Researcher: The target is a UspA domain protein from Spirochaetales.

Target sequence: MCPFSHILLLLDCSLVDHAIIPKIIDMSRCGNGRVTLAHVVHSHTIDQDRALKAKADRFLDPVLKQFRDAGINAEKLLLSGEPEKELVKEIGEGDYDLVAMATHGHKTFSDILFGSVSDYLKHETDVPLLMVRGK

Starting minibinder: MREVIEFLRRVAEEGGGLGNVTILLYEDEEGRQRVLVRYTIGDRVIEQVDVPREEVDLNAAVALARAARSREAFERKLERVLREQ

Here is the predicted structure of the unmutated complex.
Amino acid sequence: MCPFSHILLLLDCSLVDHAIIPKIIDMSRCGNGRVTLAHVVHSHTIDQDRALKAKADRFLDPVLKQFRDAGINAEKLLLSGEPEKELVKEIGEGDYDLVAMATHGHKTFSDILFGSVSDYLKHETDVPLLMVRGK
Amino acid sequence: MREVIEFLRRVAEEGGGLGNVTILLYEDEEGRQRVLVRYTIGDRVIEQVDVPREEVDLNAAVALARAARSREAFERKLERVLREQ
């Protein structure tokens, strides 16, 4: 039986996500839960925002298909703004049972983003955090 | 799993709504898969436990972490988890 009704999976839209996607798929096979695949773009212009969202869609659409092919009720969520603030707002407005994200041991822009996000979320929510450290 | 259950029971007894439970999956220097469960209040690490991955049912651990907001909710969830194996 699946103990989760709704997982928020935070994705960087980069190779680090490969550390966590299979694990969430495995965890979600057990039941009728939902998974929201979330990414936040941070942009300074309308054109940059459009380009970043298009890039994110190219990553997220295959991942969304992967979840749905596994029989998991999944949807994507693209947000614009400051990642920490947008994610806390989404967590507070939603009914999530778990927030999941990758961390990784190599230096990329993803480390900076997820580092400050995970630290901020620990202060702002009591929803459990599941983190997977990649190689 | 016994160590993770006892850890989360202590969190629930301390009024677990004051902080956050984080579960980290990682690989140690020898390539062994590990699970770290950590309870924090603000910036302070209150307590943590680190065990081999094979000793943890991950779905059960997260469900118990979710329930560790109160002793009553934790024990009810634990009873269900143990019954379902």

Modeller: All the structures and binding effects here come from computation, and none from measurement.

Researcher: What does Asn59 to Glu do, in the binder's second helix?

Modeller: It comes out far behind the starting design in the prediction. Asn59 rests against the target's Pro3 and Met27 and hydrogen-bonds to the Met27 backbone. Glu keeps the packing and reaches the target's Phe4, but loses that bond, and the binder's Ala63 leaves Pro3. A negative charge probably sits poorly among these nonpolar side chains.

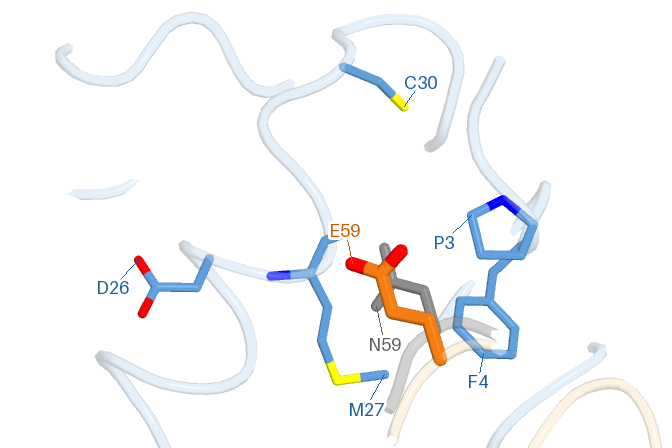
Asn59 to Glu near the target's Pro3, Phe4 and Met27, with the old side chain gray, the new one orange and target residues blue. Here and below, any dashes link polar atoms that lie close in one sampled model; the text counts only contacts that most of the models share.

Researcher: And Ala63 to Leu, a turn along that helix?

Modeller: That mutant ranks much lower. Both Ala and Leu lie against the target's Pro3, so the extra bulk finds no new partner. Space may be tight there, though the contacts don't establish a cause.

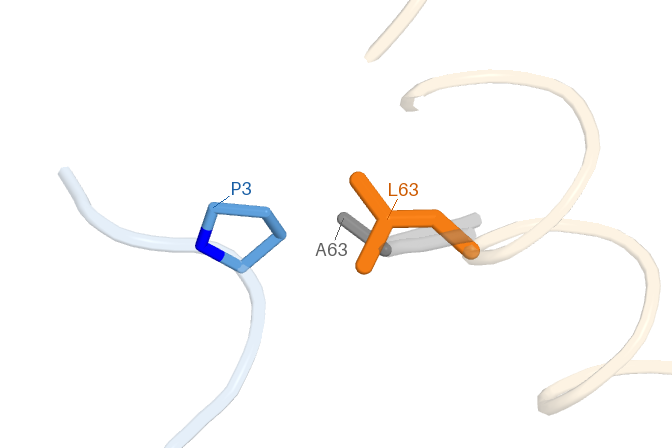
Ala63 to Leu beside the target's Pro3.

Researcher: How does Ile23 to Val fare in the binder's first strand?

Modeller: It falls far behind in the prediction. Ile23 makes backbone hydrogen bonds with the target's Leu129 and Met131, pairing the two strands, while its side chain covers Leu130. With Val, the model cannot place the binder reliably, so there are no new contacts to compare. The shorter side chain may leave too little nonpolar cover.

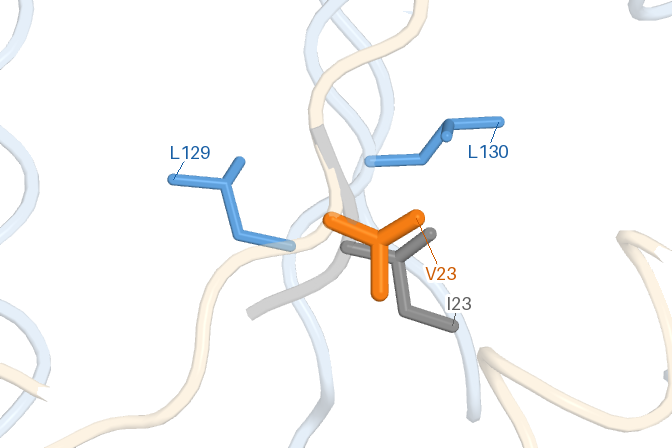
Ile23 to Val with the target's Leu129 and Leu130.

Researcher: What about Leu25 to Ile, on the same strand?

Modeller: The ranking hardly moves, so the mutation is not kept. Ile preserves the backbone bonds to the target's Met131 and Arg133 and the packing on its Lys23 and Val132, and adds Leu130. Either isomer seems to fill this spot adequately.

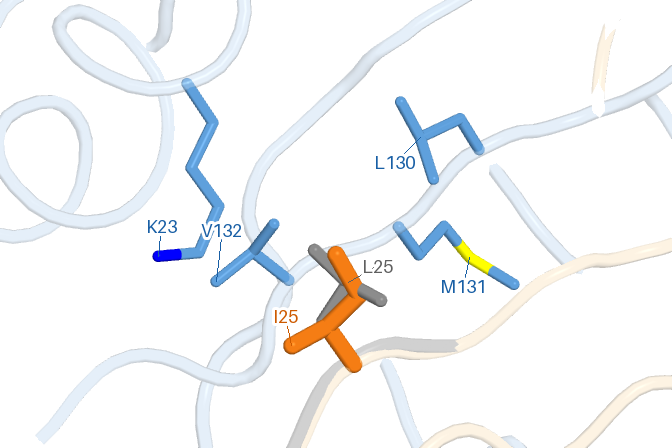
Leu25 to Ile among the target's Lys23, Leu130, Met131 and Val132.

Researcher: What happens with Asp43 to Asn, in a binder loop?

Modeller: It ranks lower. Asp43 hydrogen-bonds to the target's His123 but also lies near the like-charged Asp119. Asn removes the charge, yet only grazes His123. The lost bond apparently matters more than any relief from repulsion.

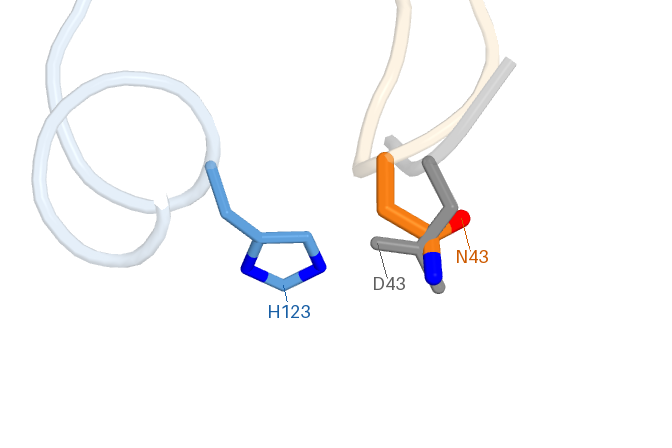
Asp43 to Asn next to the target's His123.

Researcher: And its neighbour, Gly42 to Leu?

Modeller: The prediction puts it well behind. Gly42 just brushes the target's His123, whereas Leu packs against it, and the binder's Asp43 is no longer near the target's Asp119. Those changes sound helpful, so the contacts don't explain the drop. Glycine can adopt backbone angles that strain other residues, and this loop may need them.

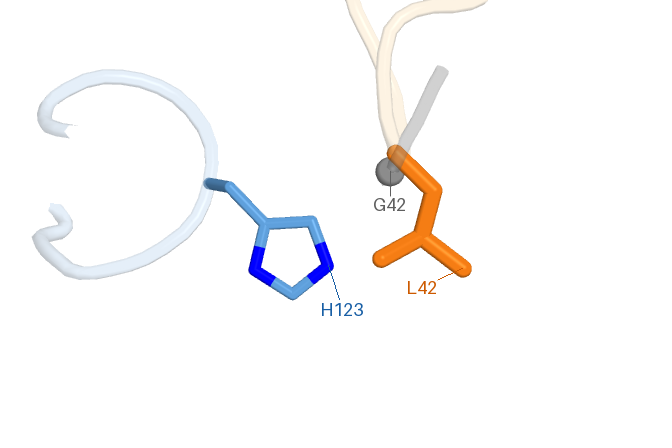
Gly42 to Leu beside the target's His123.

Researcher: Back on the first strand, how does Thr22 to Gln compare?

Modeller: It comes out ahead in the prediction and becomes the working design. Thr packs on the target's Leu129 and Met131, and Gln keeps both while extending to Phe114. The binder's Arg38 also meets Phe114, and its Asn20 meets Leu129. The longer side chain plausibly helps close the interface over this nonpolar patch, while its amide can stay partly exposed to water.

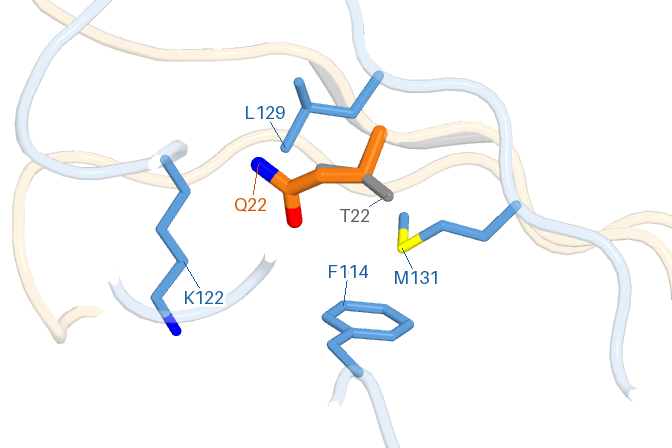
Thr22 to Gln with the target's Phe114, Lys122, Leu129 and Met131.

Researcher: With Gln22 in place, what does Leu24 to Met do?

Modeller: It ranks about level with the working design and is not carried forward. Leu and Met both lie on the target's Phe114 and Met131, so one flexible nonpolar side chain stands in for another. The binder's Arg38 loses Phe114 at no evident cost.

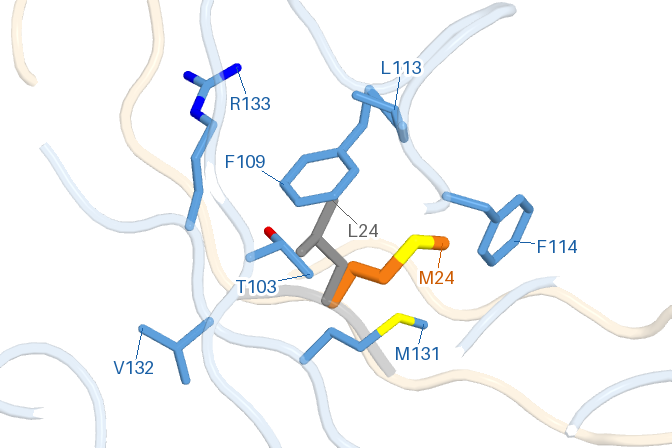
Leu24 to Met near the target's Phe114 and Met131.

Researcher: What about Gly42 to Tyr in the loop?

Modeller: This one ranks far lower. Gly lightly touches the target's Lys122 and His123, while Tyr only skims Lys122. The binder's Asn20 also loses the target's Leu129, and Gln22 loses Phe114. Taken with the Leu mutant, this suggests that the loop has trouble accommodating a large side chain here.

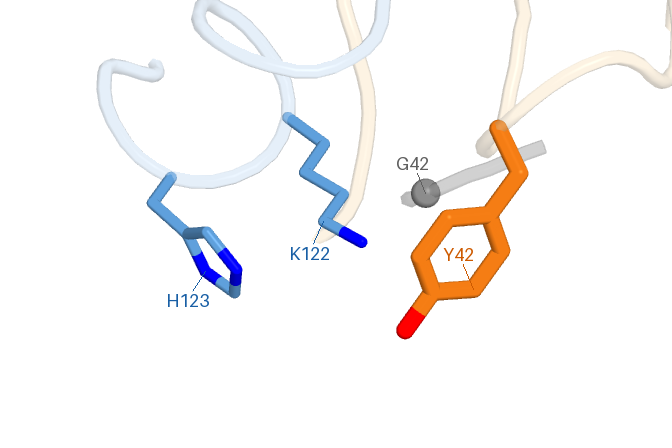
Gly42 to Tyr by the target's Lys122 and His123.

Researcher: And Arg80 to Gln, in the binder's third helix?

Modeller: The prediction is essentially unchanged, and Arg stays. Either residue makes only glancing contact with the target's Met1, so the positive charge seems to contribute little at this edge.

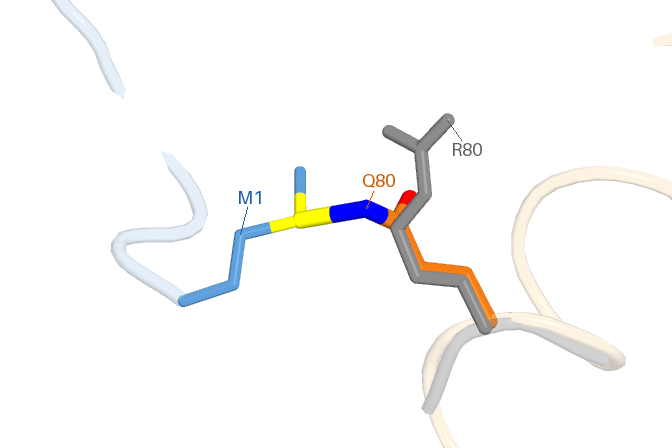
Arg80 to Gln near the target's Met1.

Researcher: How does Asn20 to Gln do, early in the first strand?

Modeller: It lands far behind in the prediction. Asn20 packs on the target's Lys122 and Leu129 and hydrogen-bonds to the backbone at Thr125 and Val127. Gln retains only the Val127 bond. The binder's Gln22 trades Phe114 and Leu129 for Lys122, and its Arg38 ends up near that same positively charged lysine. The amide is unchanged, so one extra methylene probably overshoots a closely spaced site.

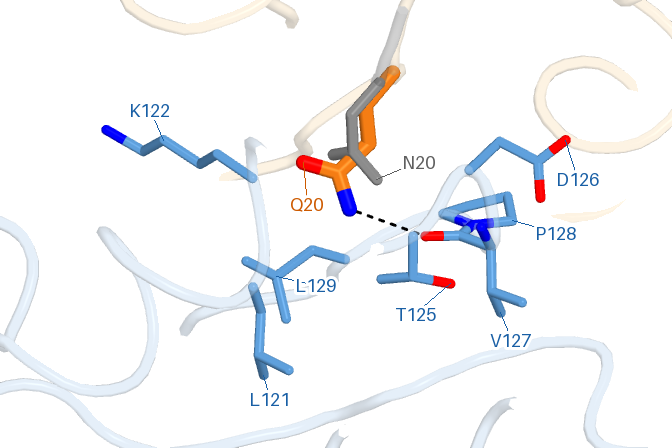
Asn20 to Gln with the target's Lys122, Thr125, Val127 and Leu129.

Researcher: What does Leu24 to Trp give on that strand?

Modeller: It ranks neither higher nor lower to speak of, so Leu remains. Trp keeps the target's Phe114 and Met131 and adds Thr103 and Ile112. However, the binder's Glu27 loses its salt bridge to the target's Lys135, Arg38 loses Phe114, and Glu84 loses Met1. The ring fits, but these losses may cancel its wider reach.

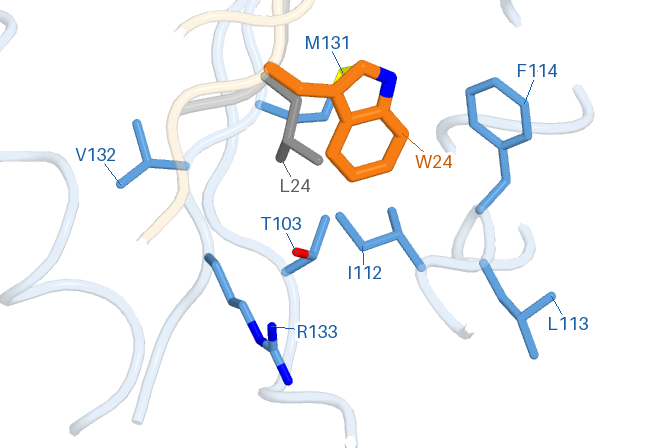
Leu24 to Trp among the target's Thr103, Ile112, Phe114 and Met131.

Researcher: And Gln22 to Tyr?

Modeller: That ranks much lower than the working design. Tyr holds on to the target's Leu129 and Met131, but gives up Phe114 to pack on and hydrogen-bond with Lys122. The binder's Arg38 loses Phe114 too, and Asn20 loses Leu129. A new bond from the binder's Gly42 backbone to His123 does not rescue it. The rigid ring seems to disturb the arrangement that Gln supports.

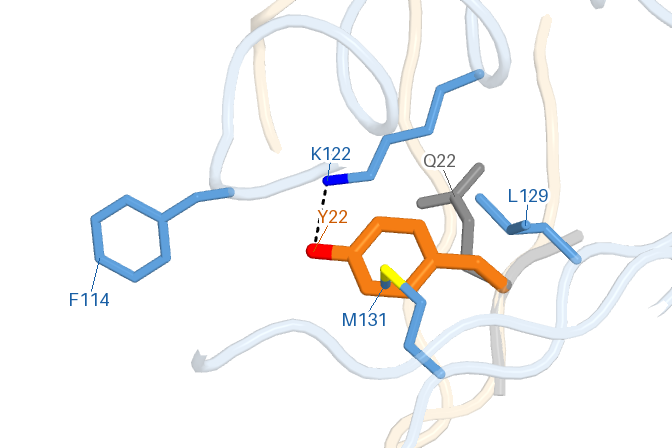
Gln22 to Tyr with the target's Phe114, Lys122, Leu129 and Met131.

Researcher: How does Ala63 to Leu fare now that the binder carries Gln22?

Modeller: It again comes out behind in the prediction, though less severely. Leu still meets only the target's Pro3. The binder's Val62 picks up Phe4, but Asn59 loses its bond to the target's Met27 backbone. Both results are consistent with bulk nudging this helix out of its preferred seat.

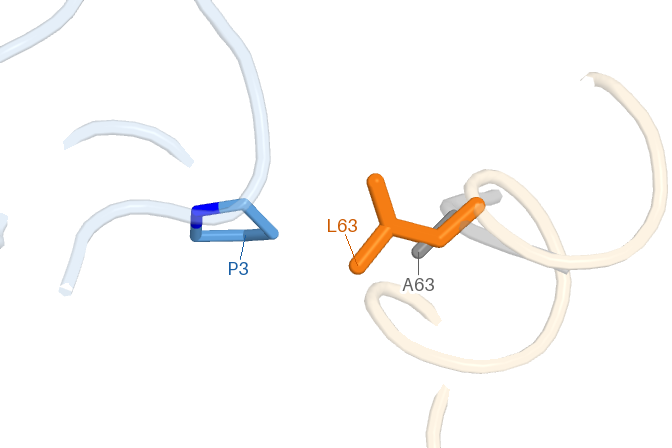
Ala63 to Leu against the target's Pro3.

Researcher: What about Ile23 to Phe in the first strand?

Modeller: The two rank about equally, and Ile is retained. Phe makes the same backbone bonds to the target's Leu129 and Met131 and likewise covers Leu130. Given the Val result, this position appears to need enough nonpolar bulk, with no further reward beyond the size of Ile.

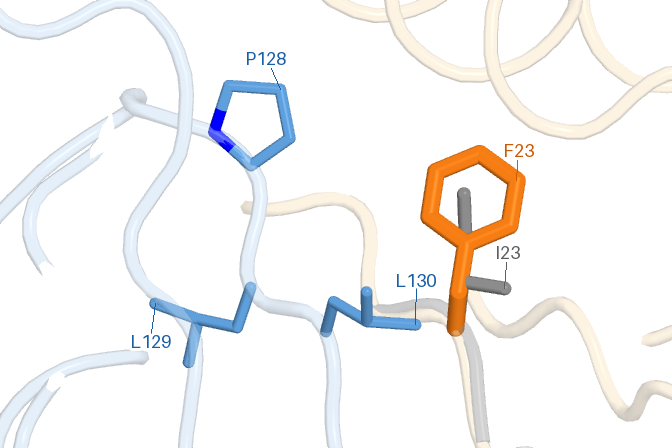
Ile23 to Phe beside the target's Pro128, Leu129 and Leu130.

Researcher: And Asn59 to Glu on the working design?

Modeller: Once more it ranks far lower. Asn packs on the target's Pro3 and Met27 and bonds to the Met27 backbone, whereas Glu yields no trustworthy arrangement of the complex. Its contacts can't be read, but the repeat supports the idea that this patch dislikes a longer, acidic side chain.

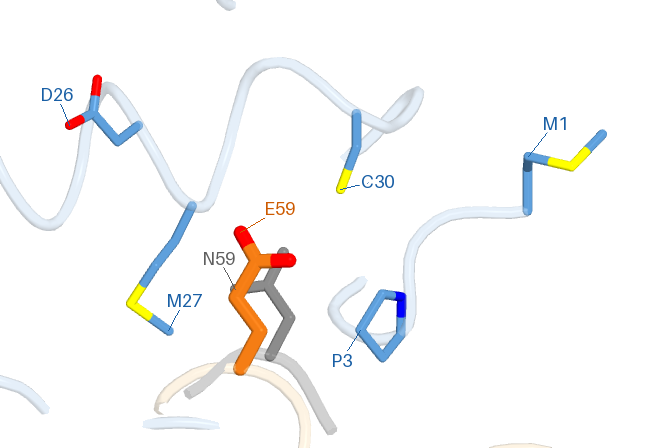
Asn59 to Glu near the target's Pro3, Asp26 and Met27.

Researcher: What happens with Leu24 to Val?

Modeller: It ties with the working design, more or less, and is set aside. Val keeps the target's Met131 but no longer reaches Phe114, which the binder's Gln22 also loses. With Met and Trp level too, position 24 looks tolerant of nonpolar residues of many sizes. Evidently, losing Phe114 need not hurt by itself.

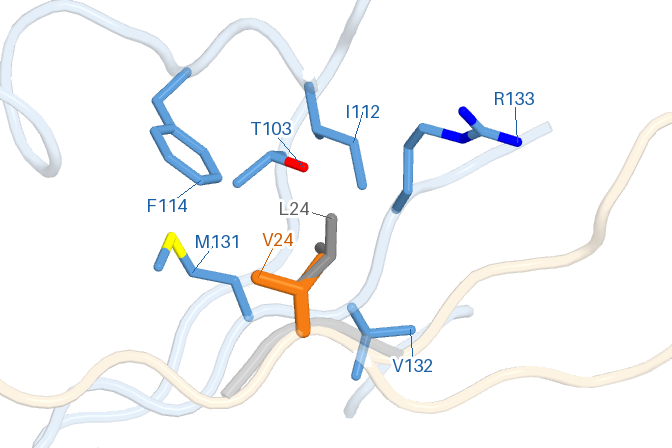
Leu24 to Val near the target's Phe114 and Met131.

Researcher: And Gln22 to Met?

Modeller: Met comes out behind in the prediction. It keeps the target's Leu129 and Met131 but swaps Phe114 for Phe109, as does the binder's Arg38. Meanwhile the binder's Asn20 stops packing on Lys122 and Leu129. Similar length is not enough, and Gln may suit this spot because it combines reach with a polar tip that leaves Asn20 well seated.

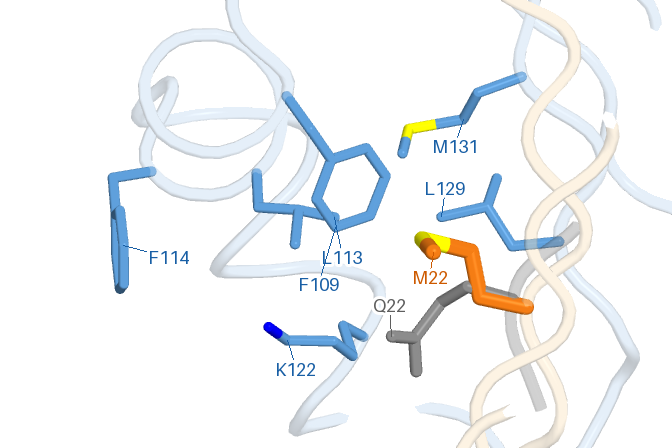
Gln22 to Met with the target's Phe109, Phe114, Leu129 and Met131.

Researcher: What does Arg66 to Ile do in the second helix?

Modeller: It ranks higher and becomes the working design. Arg forms a salt bridge with the target's Asp97, packs on Asp97 and Pro128, and hydrogen-bonds to the Pro3 backbone. Ile drops the polar links and Pro128, and packs on Phe4 and Asp97. The binder's Val62 gains Pro3 and Arg69 packs on Asp126, although Asn59 loses its bond to Met27, Asn20 leaves Leu129 and Glu84 leaves Met1. Compact nonpolar packing may be worth more here than a salt bridge, which competes with water.

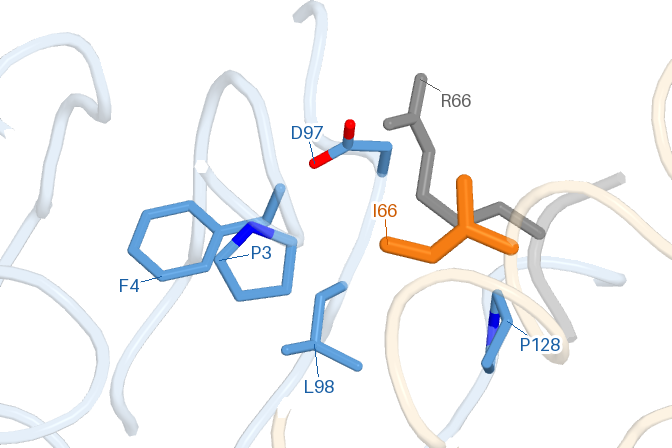
Arg66 to Ile among the target's Pro3, Phe4, Asp97 and Pro128.

Researcher: Which design is best overall?

Modeller: The one carrying Thr22 to Gln and Arg66 to Ile. It comes out far ahead of the start in the prediction, with a confidently modelled interface.

Final sequence: MREVIEFLRRVAEEGGGLGNVQILLYEDEEGRQRVLVRYTIGDRVIEQVDVPREEVDLNAAVALAIAARSREAFERKLERVLREQ

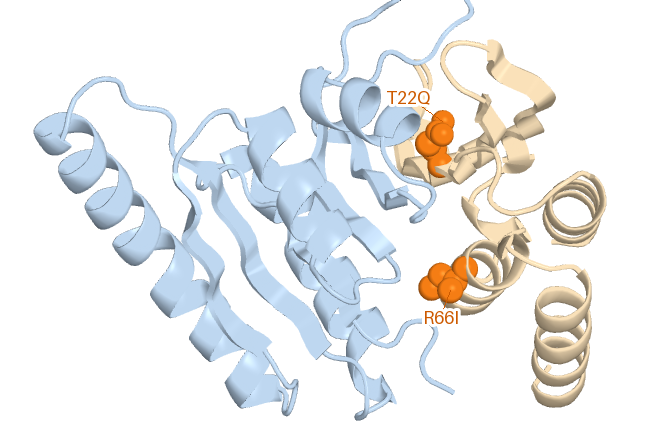
The whole final complex, with the target pale blue, the binder pale orange and the side chains that differ from the start as orange spheres.

Researcher: So what does this target want from a binder?

Modeller: The predictions favor a binder strand paired with the target's strand from Leu129 to Arg133, through backbone bonds at binder positions 21, 23, 25 and 27. Along it they prefer Asn at 20, which reaches the target's backbone at Thr125 and Val127, and Gln at 22, over Phe114, Leu129 and Met131. Position 23 does well with Ile or Phe, 25 takes Leu or Ile, and 24 accepts varied nonpolar residues.

In the binder's loop, they favor Gly42 and an Asp43 bonded to the target's His123. The second helix covers the target's Pro3, Phe4 and Met27, and does best with neutral Asn59, small Ala63 and nonpolar Ile66.

The changes they disfavor are lengthening Asn20, putting Tyr or Met at 22, shrinking Ile23, adding bulk at 42 or 63, swapping Asp43 for Asn, and placing Glu at 59. Extra contacts alone are a poor guide to predicted binding, since the fit of neighbouring residues can change with them.